User: The target is an archaeal MoaD/ThiS family protein.

Target sequence: MLAKEDLSLRVKVRVFARLRELLKNREIEVEMGDGATVKDLLSILVEKYGEELREYLFLKDGSLKDHFVIYINGVSLNEAGGVHGILRNGDIVAILPPISGG

Starting nanobody, numbered sequentially like the target: QVQLVESGGGLVQAEGSLRLSCLVSGDIGYIYSMGWYRQAPGKQREFVARIIGSNFIKYADSVRGRFTISKDNSKKTLYLQMGSLQPEDTAVYYCRLLSDGEYWGQGTQVTVSS

Backbone model:
């Protein structure tokens, strides 16, 4: 392996409703390497917060549950390239609660 | 069912190298994270290295620069290349998979003699 990769990519994740309770925070900062995607960010959150977060966000096959609304710098996830979209330093990712209460 | 089988451990002299492998088999869901942990006698299992998502790699400070984690998705195999080994690296090394649950291998012994 060559020199350690630069991990200076920093992203803020803003969460709402039950996610705030689960993360015990309204906002967290996540460091990642170059080329990290939104899916990589979500996987980092699963690793950090465990099974409860995984079951809340993802279906069994690993796909994100459809009822979440995610924004990258105010732009919807779909317009920002979906879960495979590349994150940039300083990006703000907001994960909004389900439209229905359920 | 998901199974993890580590291999590549053994006895090696200080400053030597070993390459550990972890073969993942079974009906595997989405893989959120794969990694290596180790447990020395009388100590708690400690983090060594992990790959989160597609390519986010983290190392414990004690192994940074000496160990390299990698994976081969086509072979469903996780690797740990260990260089510049020291006696304090002696431990049982465990493969960990985070998927639709948390899975662990049986471990492989690494012994570094002075």
């Amino acid at each position: 392996m060559l020199a350690k990769e630069d991990l200076s990519l920093r992203v803020k994740v803003r969460v709402f409703a039950r996610l705030r309770e689960l993360l015990k925070n309204r906002e967290i900062e996540v460091e990642m390497g170059d080329g990290a995607t939104v899916k990589d960010l979500l996987s980092i959150l699963v690793e950090k917060y465990g099974e409860e977060l995984r079951e809340y966000l993802f279906l069994k096959d690993g796909s994100l549950k459809d009822h979440f609304v995610i924004y990258i710098n105010g732009v919807s996830l779909n317009e920002a390239g979906g879960v495979h979209g590349i994150l940039r330093n300083g990006d703000i990712v907001a994960i909004l609660p389900p439209i229905s209460g359920g | 069912q998901v199974q993890l089988v580590e291999s590549g451990g053994g006895l090696v002299q200080a400053e030597g190298s070993l390459r550990l492998s972890c073969l993942v088999s079974g009906d595997i869901g989405y893989i959120y994270s794969m990694g290596w942990y180790r447990q020395a006698p009388g100590k708690q299992r400690e983090f060594v290295a992990r790959i989160i998502g597609s390519n986010f790699i983290k190392y414990a400070d004690s192994v940074r620069g000496r160990f390299t984690i990698s994976k081969d998705n086509s072979k469903k195999t996780l690797y740990l290349q260990m260089g510049s080994l020291q006696p304090e690296d002696t431990a049982v090394y465990y493969c960990r998979l985070l998927s639709d649950g948390e899975y662990w291998g049986q471990g492989t012994q690494v012994t570094v003699s002075s």

None of these binders has been made or assayed, so all structures and effects on binding are predictions.

What does the nanobody mutation I52→M do?

Model: It is predicted to weaken binding. In the starting design, I52 of CDR2 rests against the target's helical residues S43, I44 and E47. Methionine is also hydrophobic, but longer and more flexible, and it may fit less snugly in these surroundings. The variant has no reliable docked position, so its new contacts are unknown. The starting design remains the incumbent.

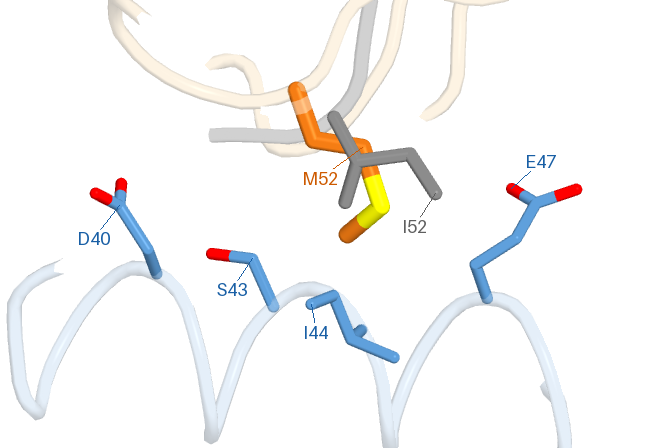
I52→M overlaid on the earlier pose near target D40, S43, I44 and E47, with the old side chain gray, the new one orange and target residues blue. In every panel, a dashed line is a polar contact in that particular model; the description keeps to bonds found in a majority of the models.

User: What about G53→Y/Y59→D?

Model: Computed binding goes down, and the pair is dropped. The binder's G53 only grazes target D40 and S43, while its Y59 lies against target K4. A tyrosine may not fit where glycine sat, and aspartate gives up the ring at 59, though its charge could suit a lysine. With no dependable pose, neither mutation can be singled out.

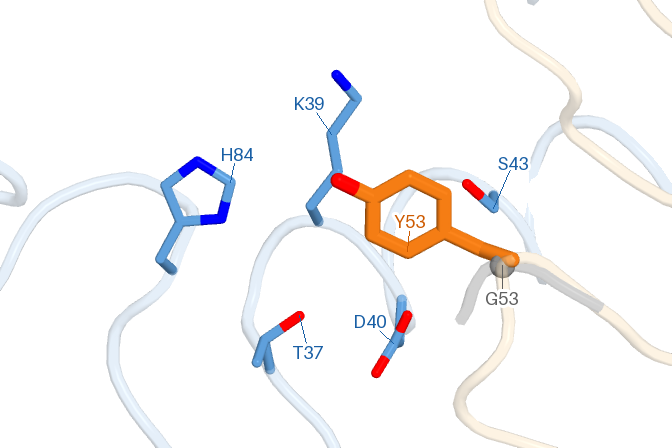
G53→Y placed on the earlier pose, near target K39, D40 and S43.

User: And G29→Y/Y32→F, in CDR1?

Model: This variant is computed to be unfavorable and is not kept. The binder's G29 has no lasting contact, whereas Y32 sits against target S43, V46, R54 and F58. Phenylalanine keeps that ring without its hydroxyl, and tyrosine at 29 could restrict a flexible loop. Either might matter, but the docking is too uncertain to tell.

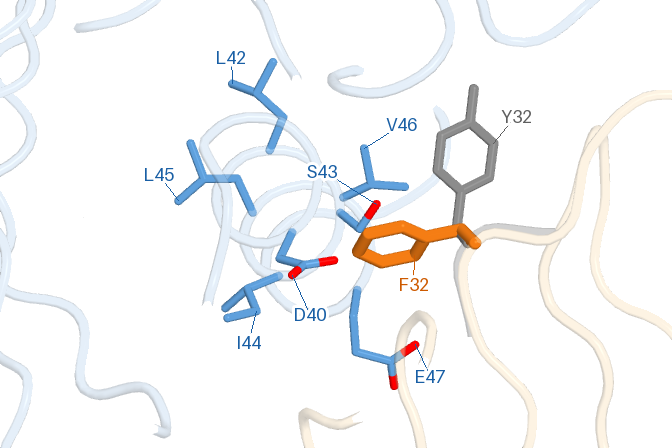
Y32→F superimposed on the earlier pose, beside target L42, S43 and V46.

User: How does R50→N/F56→L fare?

Model: It is predicted to diminish binding, so the incumbent stays. The binder's R50 forms a salt bridge with target E47, and F56 covers target E31, M32 and I44. Asparagine is too short and lacks the charge to replace that bridge, while leucine offers less surface than the ring. Both are plausible costs, although no clear pose emerges to separate them.

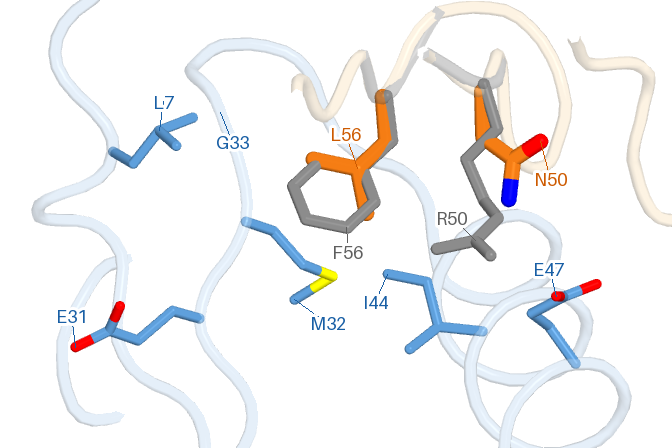
R50→N/F56→L on the earlier pose, with target E31, M32, I44 and E47.

User: What happens with Y32→D/Y59→W?

Model: The modelled interface deteriorates, and the variant is discarded. Aspartate removes the ring that meets target V46 and F58 and brings a charge to a partly hydrophobic patch, which is probably costly even with target R54 nearby. Tryptophan also enlarges the residue facing target K4. The binder's placement is unresolved, and the cause could lie at either site.

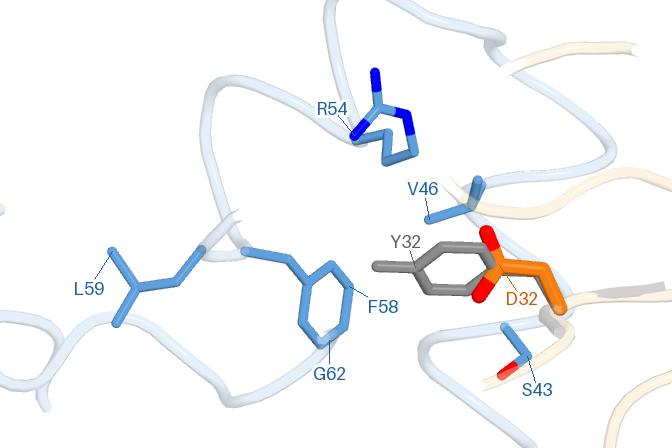
Y32→D laid onto the earlier pose, facing target S43, V46, R54 and F58.

User: What does Y32→W do by itself?

Model: It is predicted to boost binding. W32 keeps the tyrosine's contacts with target S43, V46, R54 and F58 and also reaches L42 and G62. The binder's Y30 picks up a contact with target D61 as well. The larger indole ring seems to fill this patch between helix and loop more completely. This variant becomes the incumbent.

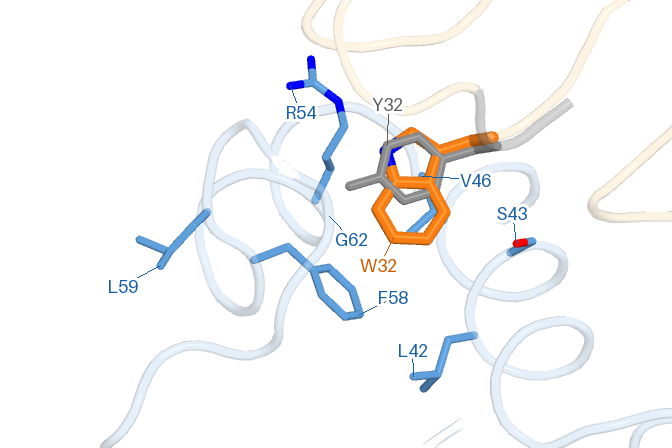
Y32→W among target L42, S43, V46, R54, F58 and G62.

User: What about G53→M?

Model: Computed binding falls sharply, and glycine is retained. The binder's G53 lies just off target D40 and S43, and with methionine there the nanobody finds no convincing position. Light contact need not mean spare room: the backbone may pass too close to the helix for a long side chain, or the loop may need glycine's flexibility.

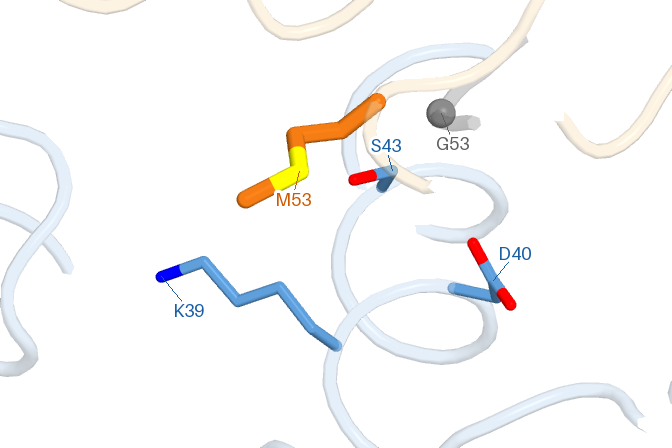
G53→M next to target K39, D40 and S43.

User: And S33→G/S99→Y?

Model: That pair is computed to be strongly unfavorable and is set aside. The binder's S33 makes a hydrogen bond to target E47, which glycine has no hydroxyl to supply. In CDR3, S99 only skims target R54, and tyrosine adds considerable bulk there. Lost bonding or crowding could be responsible, as the variant gives no trustworthy pose.

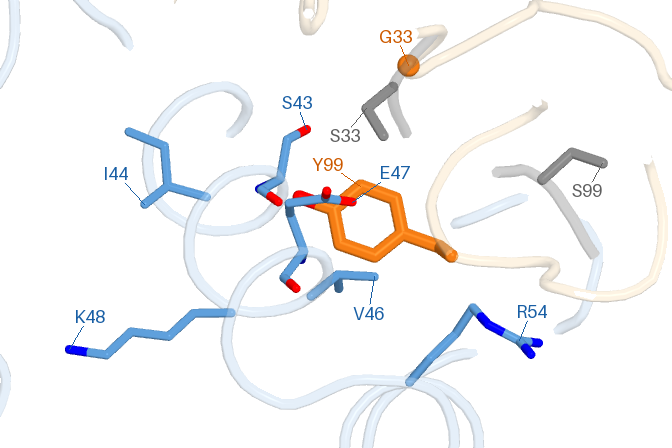
S33→G/S99→Y overlaid on the earlier pose, with target V46, E47 and R54.

User: How does S54→E turn out?

Model: The modelled interface improves. In the incumbent, the binder's S54 holds target D40 through a backbone hydrogen bond. Glutamate keeps this, extends along target K39, and forms hydrogen bonds with T37 and H84 in the target's loops. The binder's N55 also gains a backbone bond to D40. The extra reach probably lets the carboxylate find partners that serine cannot. E54 joins W32 in the incumbent.

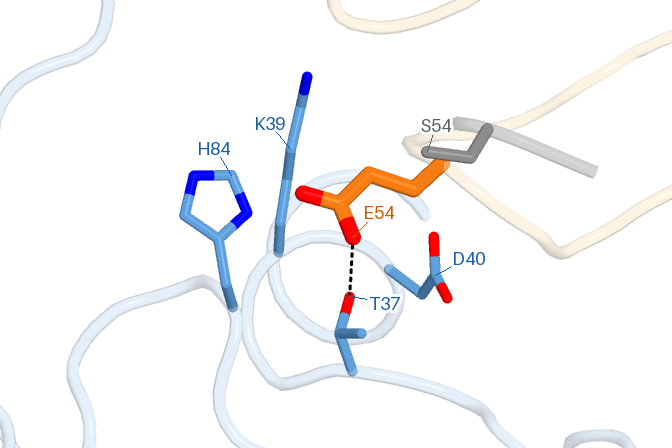
S54→E with target T37, K39, D40 and H84.

User: What does F56→L do on its own?

Model: It is predicted to weaken binding, so F56 stays. The binder's phenylalanine lies against target M32 and I44, and leucine touches both of those plus D40. The contacts alone do not explain the decline. One possibility is that leucine gives up the ring's broad surface while offering the nearby aspartate no polar partner.

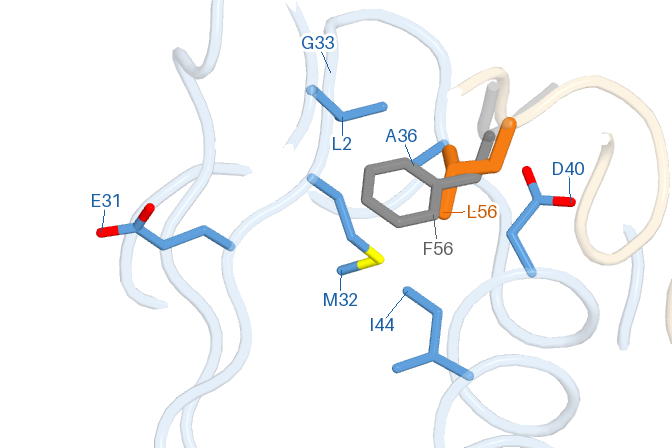
F56→L near target M32, D40 and I44.

User: What about R96→M/S99→L, in CDR3?

Model: Computed binding drops steeply, and neither mutation is kept. The binder's R96, like R50, forms a salt bridge with target E47, which uncharged methionine cannot do. Leucine replaces the small serine that brushes target R54. Losing the bridge is a reasonable suspect, but the mutations come together and the binding geometry is undetermined.

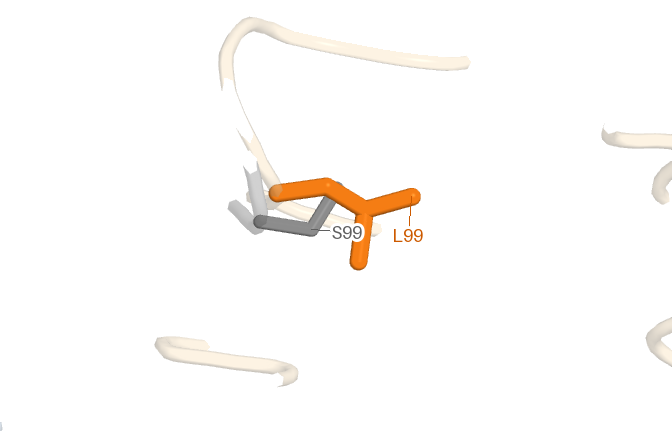
S99→L, with no target residue close enough to be drawn.

User: And E54→P/F56→V?

Model: These are predicted to diminish binding greatly, leaving the incumbent unchanged. Proline cannot make the glutamate's hydrogen bonds to target T37 and H84, and it has no backbone NH to offer target D40. Valine shrinks the side chain lying on target M32 and I44. No credible pose remains to show which loss matters more.

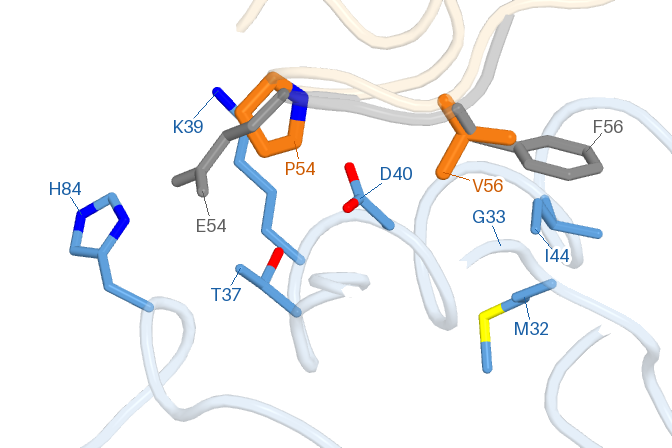
E54→P/F56→V on the earlier pose, with target M32, T37, D40, I44 and H84.

User: How does Y30→N/W32→Q fare?

Model: The modelled interface deteriorates badly, and the variant is rejected. The binder's Y30 leans on target K39, D61 and G62, while W32 spans the patch around target L42, V46 and F58. Both rings become smaller polar amides, and the docking loses definition. This suggests that CDR1 depends on aromatic surface, without showing each ring's share.

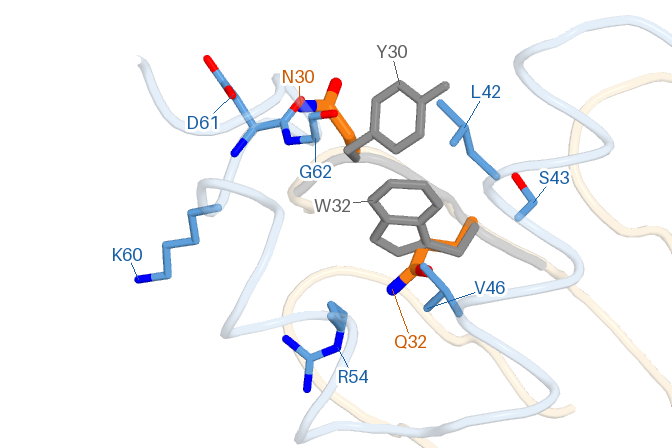
Y30→N/W32→Q placed on the earlier pose, near target L42, V46, R54, D61 and G62.

User: What happens with E54→S/S99→Q?

Model: The pair is computed to be highly unfavorable and is not adopted. Returning to serine gives up the glutamate's reach to target T37, K39 and H84. Serine is compatible with a docked complex in earlier designs, however, and this variant has no settled pose. Glutamine at 99, near target R54, may therefore add a cost of its own.

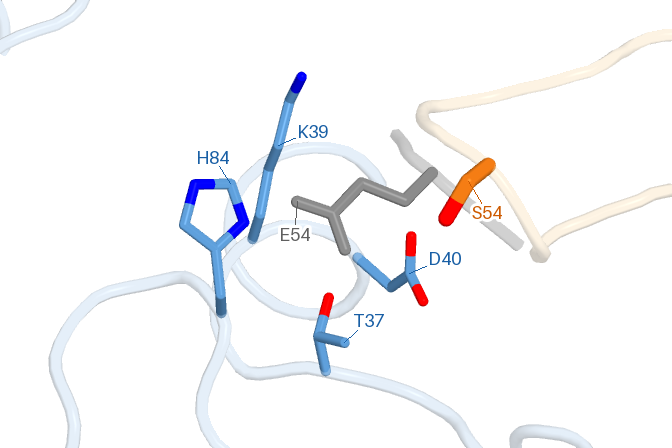
E54→S superimposed on the earlier pose, with target T37, K39, D40 and H84.

User: What about Y30→W/K58→Q?

Model: Computed binding goes up, and both mutations enter the incumbent. W30 meets the same target residues as tyrosine, K39, D61 and G62, while the binder's W32 loses its contact with G62. Neither lysine nor glutamine at binder position 58 touches the target consistently. The contacts leave the gain unexplained: a broader ring may cover the site better, or removing a positive charge may help indirectly.

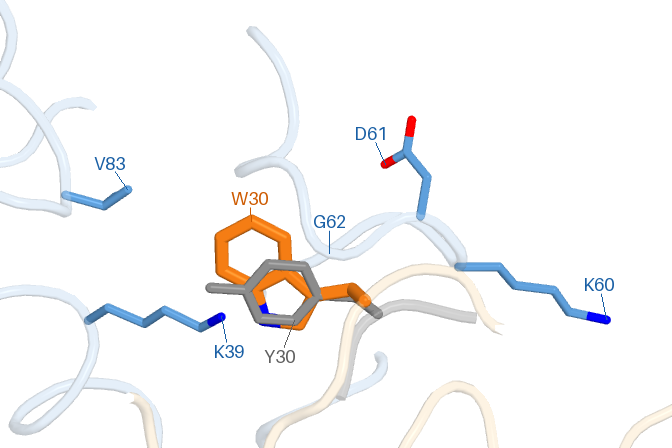
Y30→W beside target K39, D61 and G62.

User: And W32→I?

Model: It is predicted to weaken binding severely, so tryptophan stays. The indole lies across target L42, S43, V46, R54 and F58, whereas the isoleucine variant cannot be placed with any certainty. Hydrophobicity alone appears insufficient here, probably because a short, branched side chain cannot span the patch as a large flat ring does.

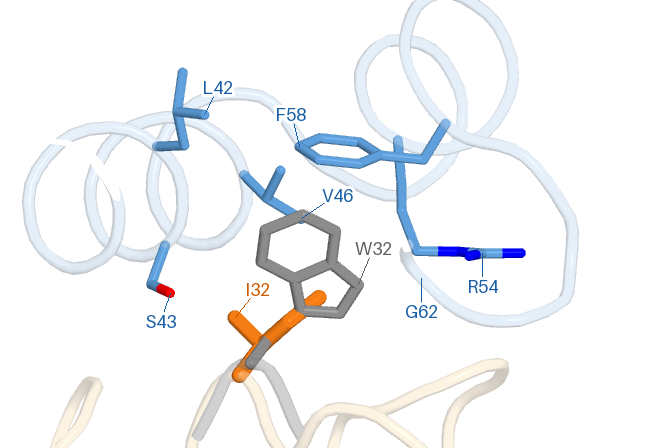
W32→I facing target L42, S43, V46, R54 and F58.

User: What does G53→W do?

Model: Computed binding goes down by a wide margin, and G53 is kept. The glycine makes only glancing contact with target K39, D40 and S43, and tryptophan leaves the nanobody without a well-defined pose. Together with the methionine and tyrosine variants, this suggests that bulk here obstructs the loop's approach to the helix.

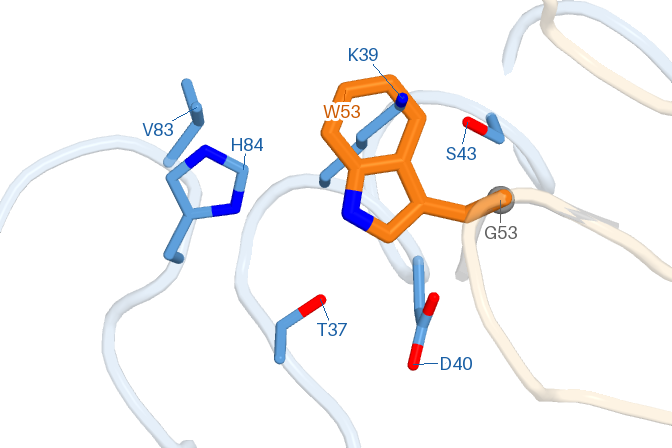
G53→W laid onto the earlier pose, near target K39, D40 and S43.

User: How does I52→M/F56→T turn out?

Model: It is predicted to strengthen binding and becomes the incumbent. M52 keeps the isoleucine's contacts with target I44 and E47 but leaves S43. F56 touches target L7 and I44 in the preceding design; T56 lies against D40 and I44 and bonds to D40 through both its hydroxyl and its backbone. New backbone hydrogen bonds also link binder I31 to target K39, and binder W32 and G53 to target S43.

The loops may be seating more closely on the helix, with threonine supplying a polar group that leucine and valine lack. I52→M alone is computed to be unfavorable in the starting design, so its effect may depend on its neighbors, or threonine may outweigh it. Neither mutation is isolated in this background.

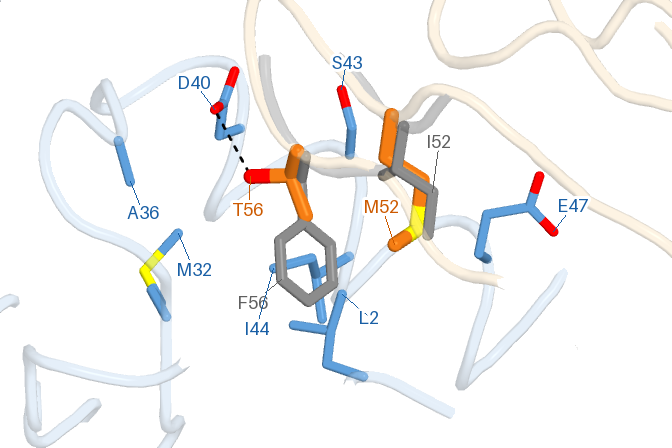
I52→M/F56→T with target D40, S43, I44 and E47.

User: Which design is best overall, and what does this target want from a binder?

Model: The best carries Y30→W/Y32→W/I52→M/S54→E/F56→T/K58→Q. Its predicted binding is far stronger than the starting design's, and its modelled interface is well defined.

Final sequence: QVQLVESGGGLVQAEGSLRLSCLVSGDIGWIWSMGWYRQAPGKQREFVARIMGENTIQYADSVRGRFTISKDNSKKTLYLQMGSLQPEDTAVYYCRLLSDGEYWGQGTQVTVSS

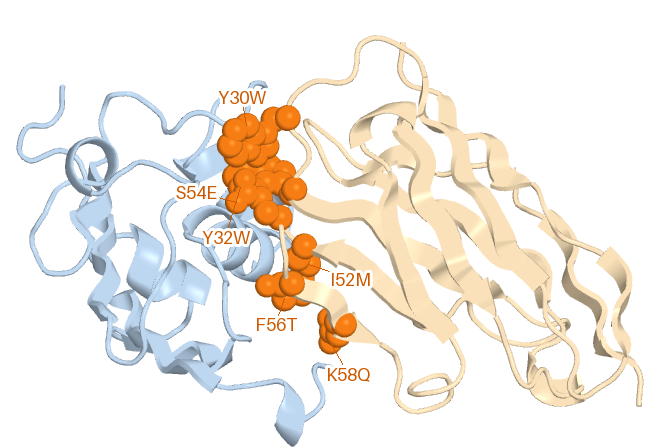
The final complex, with the target pale blue, the binder pale orange and side chains that differ from the start as orange spheres.

The predictions favor a binder that fits closely along the target helix from K39 to E47. In CDR1, they favor a large aromatic at 32, with tryptophan the best of those tried against target L42, V46, R54 and F58. A ring at 30 covers target K39, D61 and G62, though the evidence for tryptophan there comes from a paired mutation.

In CDR2, they favor glycine at 53 beside target S43, and glutamate at 54 to reach target T37 and H84, despite the like charge of nearby D40. The binder's backbone from 54 to 56 bonds to that aspartate. Methionine at 52 and threonine at 56 are supported as a pair, covering target I44 and giving D40 a hydroxyl partner.

Target E47 is met by the positive charges of binder R50 and R96, the hydroxyl of S33, and the nonpolar surfaces of M52 and L98. Every variant that removes one of those polar partners has weaker predicted binding, although each carries another mutation too.

The predictions argue against bulk at binder position 53, a smaller nonaromatic residue at 32, and leucine at 56. Proline at 54 and larger residues at 99 also look risky, though they appear only in combinations.